Engineer: A histidine sits in a target loop at this site, near a strand that a binder can pair with. The target is an ABC transporter permease from Gelidibacter, possibly just one domain of it.

Target sequence: MKALEIPITDLDSIKKLIPHREPMIMVDSLLEFNDGEALVGFTILKDNIFLNNDEFSETGLIEHMAQAAALYIGFKNHTKEQSAKEGFIASIKKLNIQMLPKVDQVITTEVSIIHEIMHMSTVKLSTFSNGIEIANAQMNTVLKEDE

Starting minibinder, 67 residues: HNATYDVVRIEIPKEEFDELFGDDKEKLREFGDEVGKEVIGEDYEVKVSARLLNEKTWIITIIIDLN

The predicted pose of the binder on its target:
Amino acid sequence: MKALEIPITDLDSIKKLIPHREPMIMVDSLLEFNDGEALVGFTILKDNIFLNNDEFSETGLIEHMAQAAALYIGFKNHTKEQSAKEGFIASIKKLNIQMLPKVDQVITTEVSIIHEIMHMSTVKLSTFSNGIEIANAQMNTVLKEDE
Amino acid sequence: HNATYDVVRIEIPKEEFDELFGDDKEKLREFGDEVGKEVIGEDYEVKVSARLLNEKTWIITIIIDLN
Repeated sequence: MKALEIPITDLDSIKKLIPHREPMIMVDSLLEFNDGEALVGFTILKDNIFLNNDEFSETGLIEHMAQAAALYIGFKNHTKEQSAKEGFIASIKKLNIQMLPKVDQVITTEVSIIHEIMHMSTVKLSTFSNGIEIANAQMNTVLKEDE
Repeated sequence: HNATYDVVRIEIPKEEFDELFGDDKEKLREFGDEVGKEVIGEDYEVKVSARLLNEKTWIITIIIDLN
């Protein structure tokens, strides 16, 4: 199996790292990756299911942020030759949204691992548009155990 | 304008989702209301949605409005 190299900007490679499929893919690039950190990109196209009057909804932004965390995990697991995992519960305490992005805007999300303990992770997420933070969150995730 | 939310997002196998909720939007709404009550109490407005992640898995997103 060939190693994926950063930056990953082709959708076929992204689909190897996360289980999300059209029309429910809200990430399109893994721009930077270091142990404990990643930068994830997304262009909000006209056909996006979360657009309302050309504005990307809160639900869409939440999904993007969740998928950014999933992409970090997916890439980390892929480099360790571990199988992709599905079915996790995520919670966010105090998601702050300063601005919702609009159609044709490009957003980027910094993913930072704060804690990892067994099947649980605490992840800091900061989303930017044009160099300005538009949202931030701290996400706690619990992965289902393998059988 | 700053907005603040708590969020619960659950990935659930399609078979289990169909068994629990089927096409019954009220059962899904009631589930979201119960989760919201569990997380922060009774007085917050909750928005519940469900969408397919792929052909095998649903995502339930429960957004609790703190504004």

How do they meet?

Analyst: Every structure and binding outcome here is a model's prediction, with nothing measured. The binder's first strand pairs backbone to backbone with the target from F88 to I97. Its second strand reaches the target loop around that histidine, H20, and its third rests against the target's M24 and helical residues T59 and I62.

Engineer: The start is our running best. What does V8I do in round 1?

Analyst: Predicted binding is unchanged. Valine on the first strand only grazes target A90, while isoleucine leans on target S91. That contact brings no evident benefit, so valine stays.

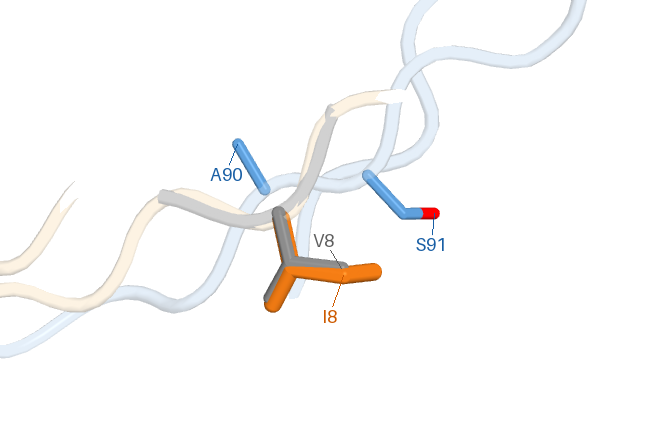
V8I beside target A90 and S91, with the old side chain gray, the new one orange and target residues blue. In every panel, a dashed line is a polar contact in that particular model; a bond that most other predictions lack is treated as absent in the text.

Engineer: And V39A+R51L in round 2?

Analyst: The modelled interaction gets weaker, and neither change is kept. Binder position 39, in the second helix, only brushes target K93 either way. On the second strand, R51 lies against target M24, I49 and F50, and leucine loses I49. Arginine's reach may matter, but the pair leaves the cause open.

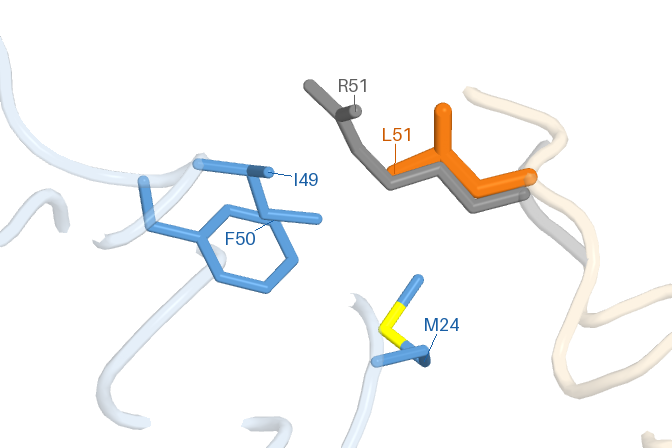
R51L with target M24, I49 and F50.

Engineer: Round 3 is Y5I. How does it fare?

Analyst: Predicted binding is greatly reduced. This first-strand tyrosine hydrogen-bonds to target E58 and nestles against E58, L95 and I97. Isoleucine touches target I62 and L95 but gives up E58, I97 and the backbone bond to K94. The binder's third strand also loses contact with target M24 and T59. A short, branched side chain probably cannot replace the ring and its hydroxyl.

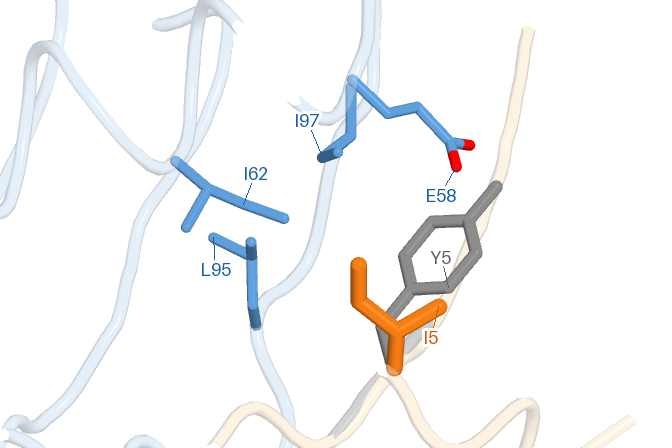
Y5I among target E58, I62, L95 and I97.

Engineer: What about L53F+W58Y in round 4?

Analyst: The design is less likely to bind, by the model. On the second strand, phenylalanine keeps leucine's contacts with target P19 and H20 and adds M24, which binder I59 stops touching. Position 58, on the third strand, has no consistent target contact with either side chain. The phenyl ring may displace I59, but the effects are not separated, and both changes are dropped.

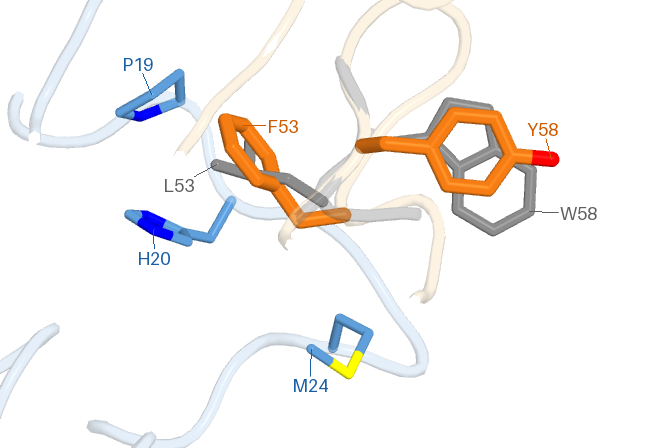
L53F+W58Y, shown with target P19, H20 and M24.

Engineer: What does A3K+K47R give in round 5?

Analyst: Predicted binding is improved, making this the running best. Position 3, on the first strand, keeps its backbone bond to target I97. On the second strand, K47 hardly reaches target T59, whereas arginine forms a salt bridge with target E58. Binder E16 also gains a salt bridge to target K144. Pairing arginine with an acid is a plausible cause, though this round alone cannot assign credit.

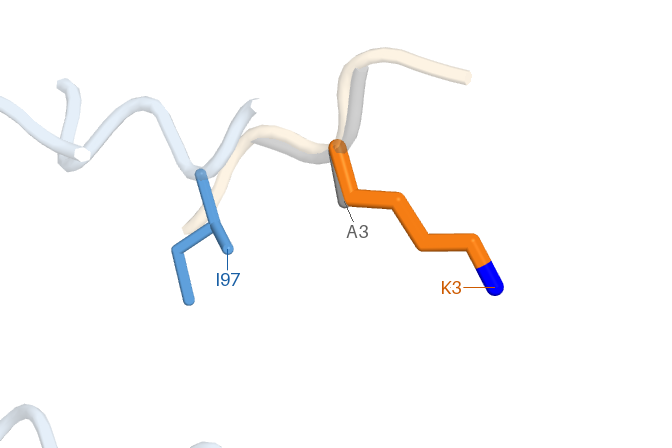
A3K next to target I97.

Engineer: Round 6 tries Y5N. What happens?

Analyst: The modelled interaction gets far weaker. The binder cannot be placed reliably, so there are no new contacts to read. Asparagine is polar but presumably too small to replace tyrosine's reach to target E58 and its cover of L95 and I97. Tyrosine stays.

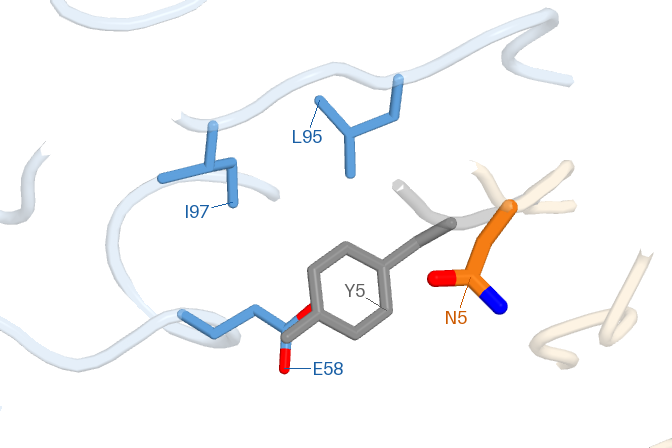
Y5N with target E58, L95 and I97.

Engineer: And V7L in round 7?

Analyst: It sharply reduces predicted binding. Valine, midway along the first strand, fits against target I62 and I92. Leucine keeps these and adds target L95, but binder R51 loses target I49 and binder I63 loses target T59. The space seems sized for valine, with extra bulk prying other contacts apart.

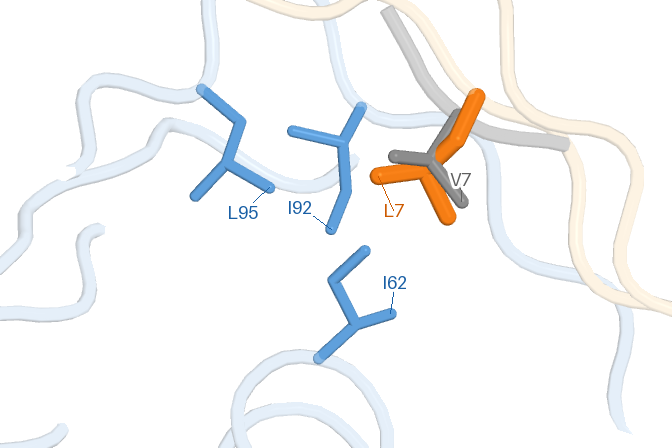
V7L among target I62, I92 and L95.

Engineer: How does L53S do in round 8?

Analyst: The modelled interaction gets stronger, and serine joins the running best. Leucine's packing against target P19 and H20 gives way to a hydrogen bond with H20, while the backbone bond to target R21 holds. Binder R9 loses its own bond to H20. The histidine may suit a small polar partner here, though that exchange does not fully explain the gain.

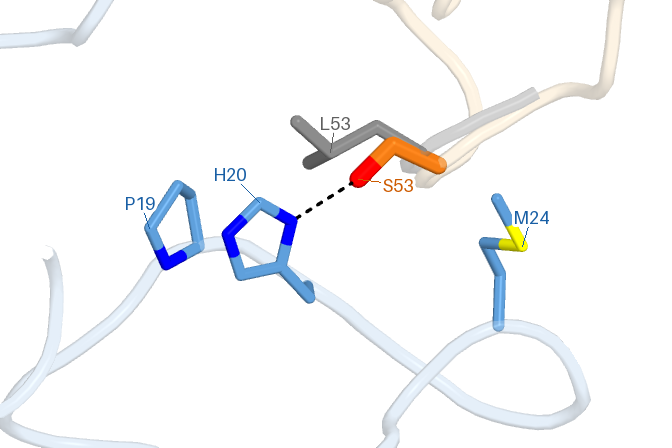
L53S beside target P19, H20 and M24.

Engineer: Round 9 is R9W. What comes of it?

Analyst: By the model, binding becomes much less likely. This first-strand arginine forms a salt bridge with E63 on the target helix and touches target A66. Tryptophan hydrogen-bonds to E63 and contacts target A66 and A90, but carries no charge, and binder S53 loses its bond to target H20. Lost charge pairing and added bulk may both contribute.

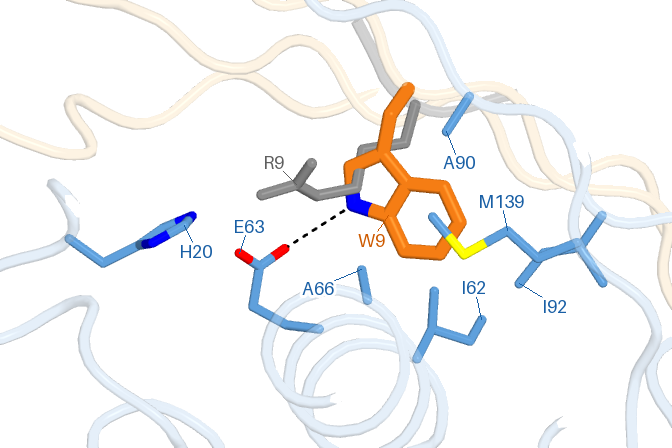
R9W with surrounding target residues, including H20, E63, A66 and A90.

Engineer: What does K3A show in round 10?

Analyst: Predicted binding holds level, and lysine stays. Either residue bonds to target I97 through the backbone alone. Since undoing A3K has no clear cost, K47R probably accounts for the gain in round 5.

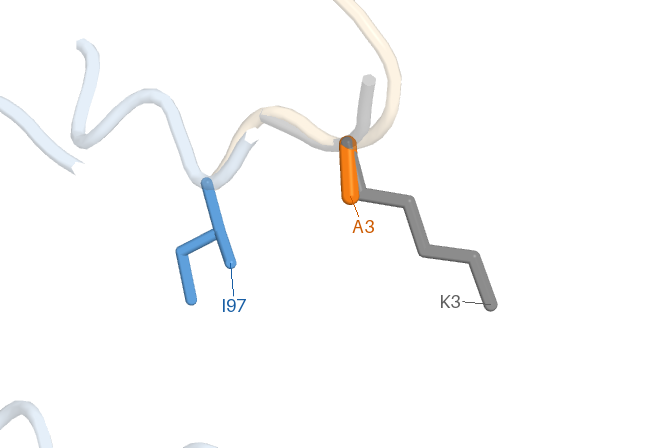
K3A next to target I97.

Engineer: And S53M in round 11?

Analyst: It improves predicted binding and is carried forward. Methionine gives up serine's hydrogen bond but lies against target P19, H20 and E86. On the first strand, R9 regains its bond to H20, I10 contacts target I89, and E11 bonds to the backbone of target G87. Serine and methionine both outdo leucine, so greasiness alone is no explanation. A flexible, unbranched chain may simply fit this loop better.

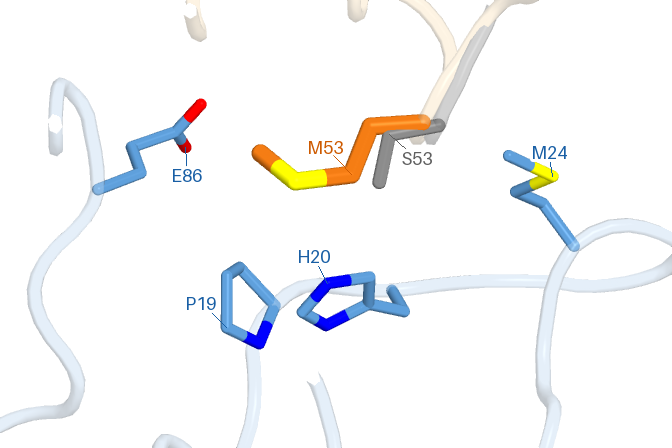
S53M among target P19, H20, M24 and E86.

Engineer: What follows from N2T in round 12?

Analyst: The modelled interaction is about the same. In the loop at the binder's N-terminus, asparagine touches target Q98, and threonine touches target N96 instead. It looks like an even trade, and the running best stands.

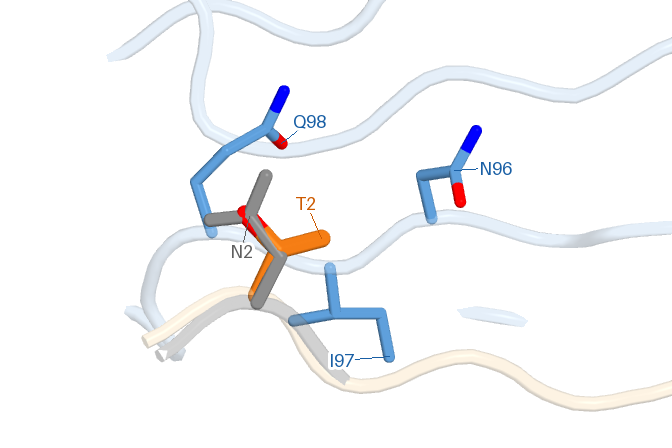
N2T near target N96, I97 and Q98.

Engineer: How about D6E in round 13?

Analyst: Predicted binding is essentially unchanged, so aspartate stays. On the first strand it forms a salt bridge with target K93 and a hydrogen bond to the backbone of target K94. Glutamate merely rests against K93, and the bonds from binder T4 to target N96 and binder Y5 to K94 also go. The contacts do not explain why this costs so little.

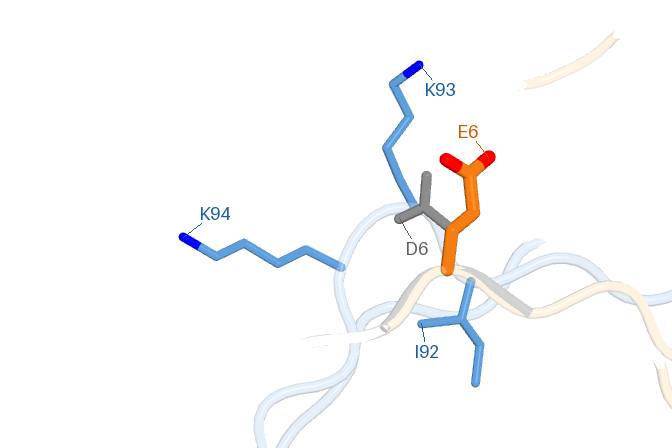
D6E beside target I92, K93 and K94.

Engineer: Round 14 brings I10W+E11N. What is the result?

Analyst: The modelled interaction gets much weaker. Both sit on the first strand, where tryptophan contacts target I89 as isoleucine does. Asparagine keeps the packing and backbone pairing but lacks glutamate's side-chain hydrogen bonds to the backbone of target G87 and F88. Binder N2 also leaves target Q98. From this round alone, either change could be responsible.

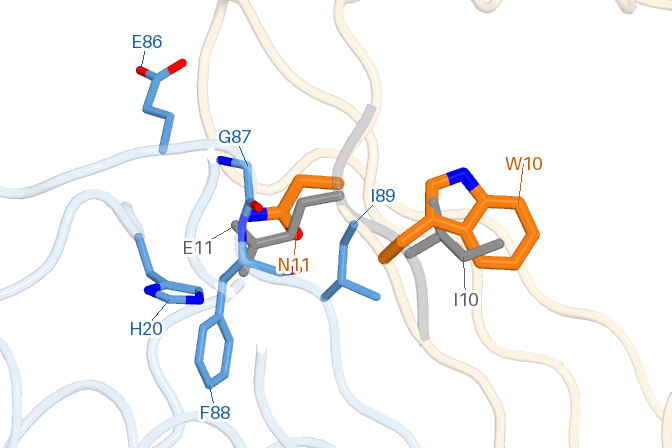
I10W+E11N with target H20, E86, G87, F88 and I89.

Engineer: And E11N alone, in round 15?

Analyst: Predicted binding is again greatly reduced. Asparagine bonds to the backbone of target G87 this time, but loses the packing there and the side-chain bond to target F88. Binder N2, R9 and T57 lose their links to target Q98, H20 and E86, respectively. E11N is thus enough for a large loss, and the effect of I10W alone remains unknown.

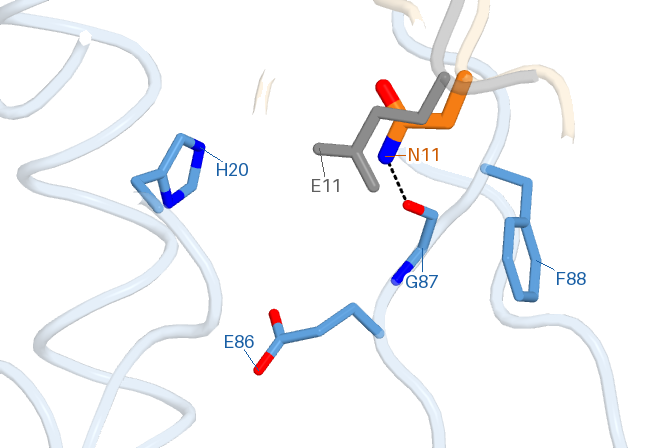
E11N beside target H20, E86, G87 and F88.

Engineer: Round 16 tries K3A with M53 in place. What does that give?

Analyst: The design is about as likely to bind, by the model, and lysine remains. The backbone bond to target I97 persists, as expected of a contact that needs no particular side chain.

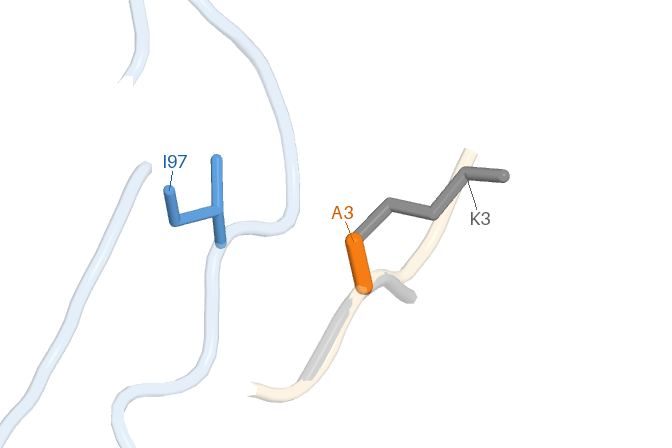
K3A with target I97.

Engineer: What does E11D do in round 17?

Analyst: Predicted binding is reduced, though less than with asparagine. Aspartate keeps the backbone pairing with target F88, touches G87 and gains a backbone hydrogen bond to target K144. It loses the side-chain bonds to the G87 and F88 backbone, and binder M53 and T57 both let go of target E86. Charge seems to help, but glutamate's length appears to matter too.

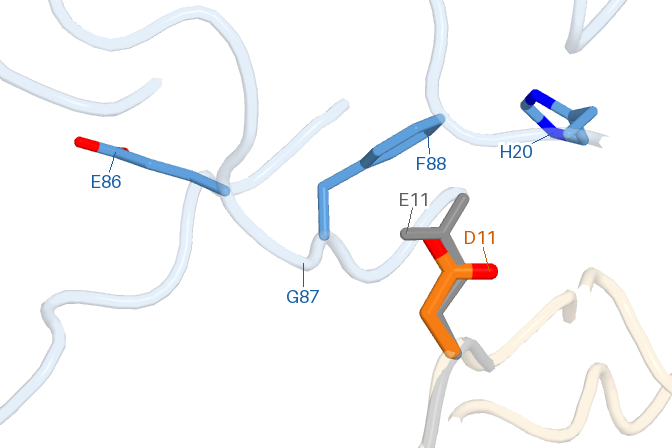
E11D near target H20, E86, G87 and F88.

Engineer: And V8M in round 18?

Analyst: There is no clear shift in predicted binding, so valine stays. Like isoleucine, methionine reaches target S91, where valine only skims A90. Extra bulk here seems tolerated but unrewarded.

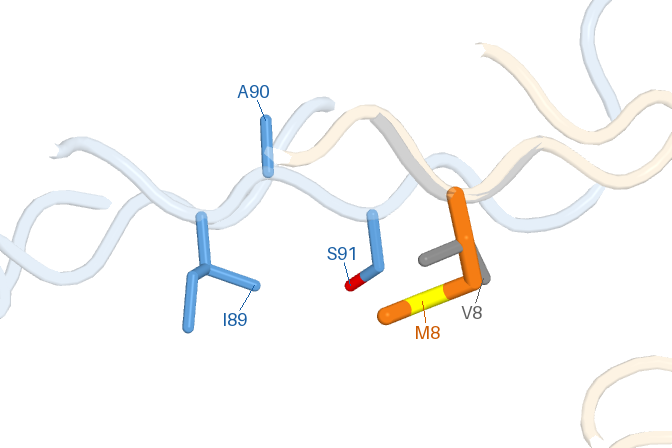
V8M beside target I89, A90 and S91.

Engineer: How does N54Y fare in round 19?

Analyst: The modelled interaction gets far weaker. On the second strand, asparagine hydrogen-bonds to the backbone of target P19 and leans on target R21. Tyrosine keeps only the R21 contact, while binder I10 loses target I89 and binder E11 loses target G87. The small amide probably anchors the binder at this loop in a way a large ring cannot.

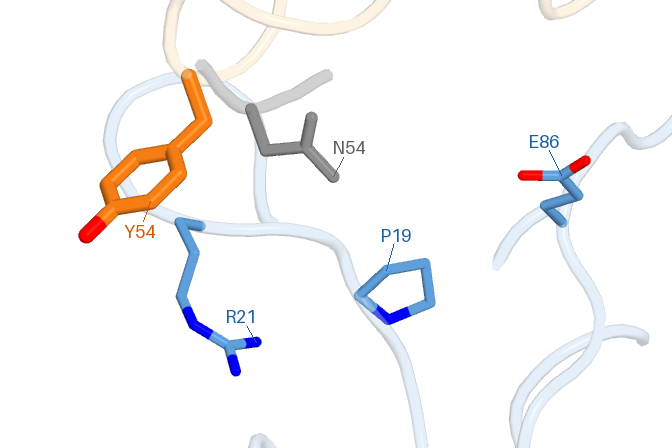
N54Y with target P19, R21 and E86.

Engineer: Which design ranks highest overall?

Analyst: The one from round 11, which carries A3K+K47R+L53M relative to the start. Its predicted binding is greatly improved over the starting design, and its interface is modelled with confidence.

Its sequence: HNKTYDVVRIEIPKEEFDELFGDDKEKLREFGDEVGKEVIGEDYEVRVSARLMNEKTWIITIIIDLN

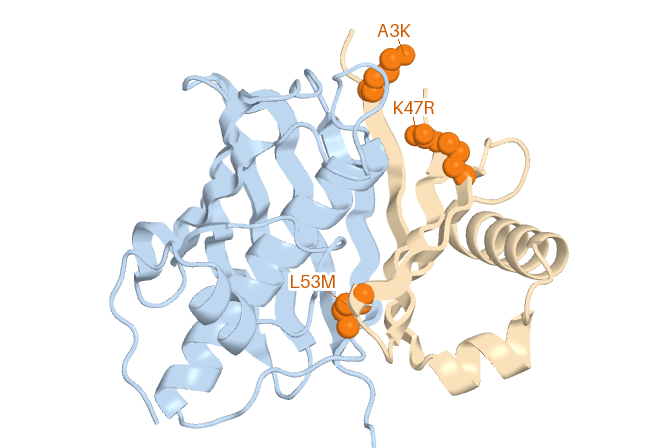
The whole final complex, with the target pale blue, the binder pale orange and the side chains of A3K+K47R+L53M as orange spheres.

Engineer: So what does this target want from a binder?

Analyst: The predictions favor a strand paired along target F88 to I97, with particular side chains at alternating positions. These are tyrosine at binder position 5 for target E58, L95 and I97, compact valine at 7 for I62 and I92, arginine at 9 for E63, and glutamate at 11 for the G87 and F88 backbone.

On the second strand they favor methionine at 53 against the target's H20 loop, with serine next best, and asparagine at 54 for the backbone of target P19. Arginine at 47 probably helps by pairing with target E58, while the case for arginine at 51 rests on a combined change. Binder positions 2, 3, 6 and 8 tolerate the alternatives tried. The predictions argue against removing the ring at 5, enlarging 7, shortening 11, or putting a bulky aromatic at 9 or 54.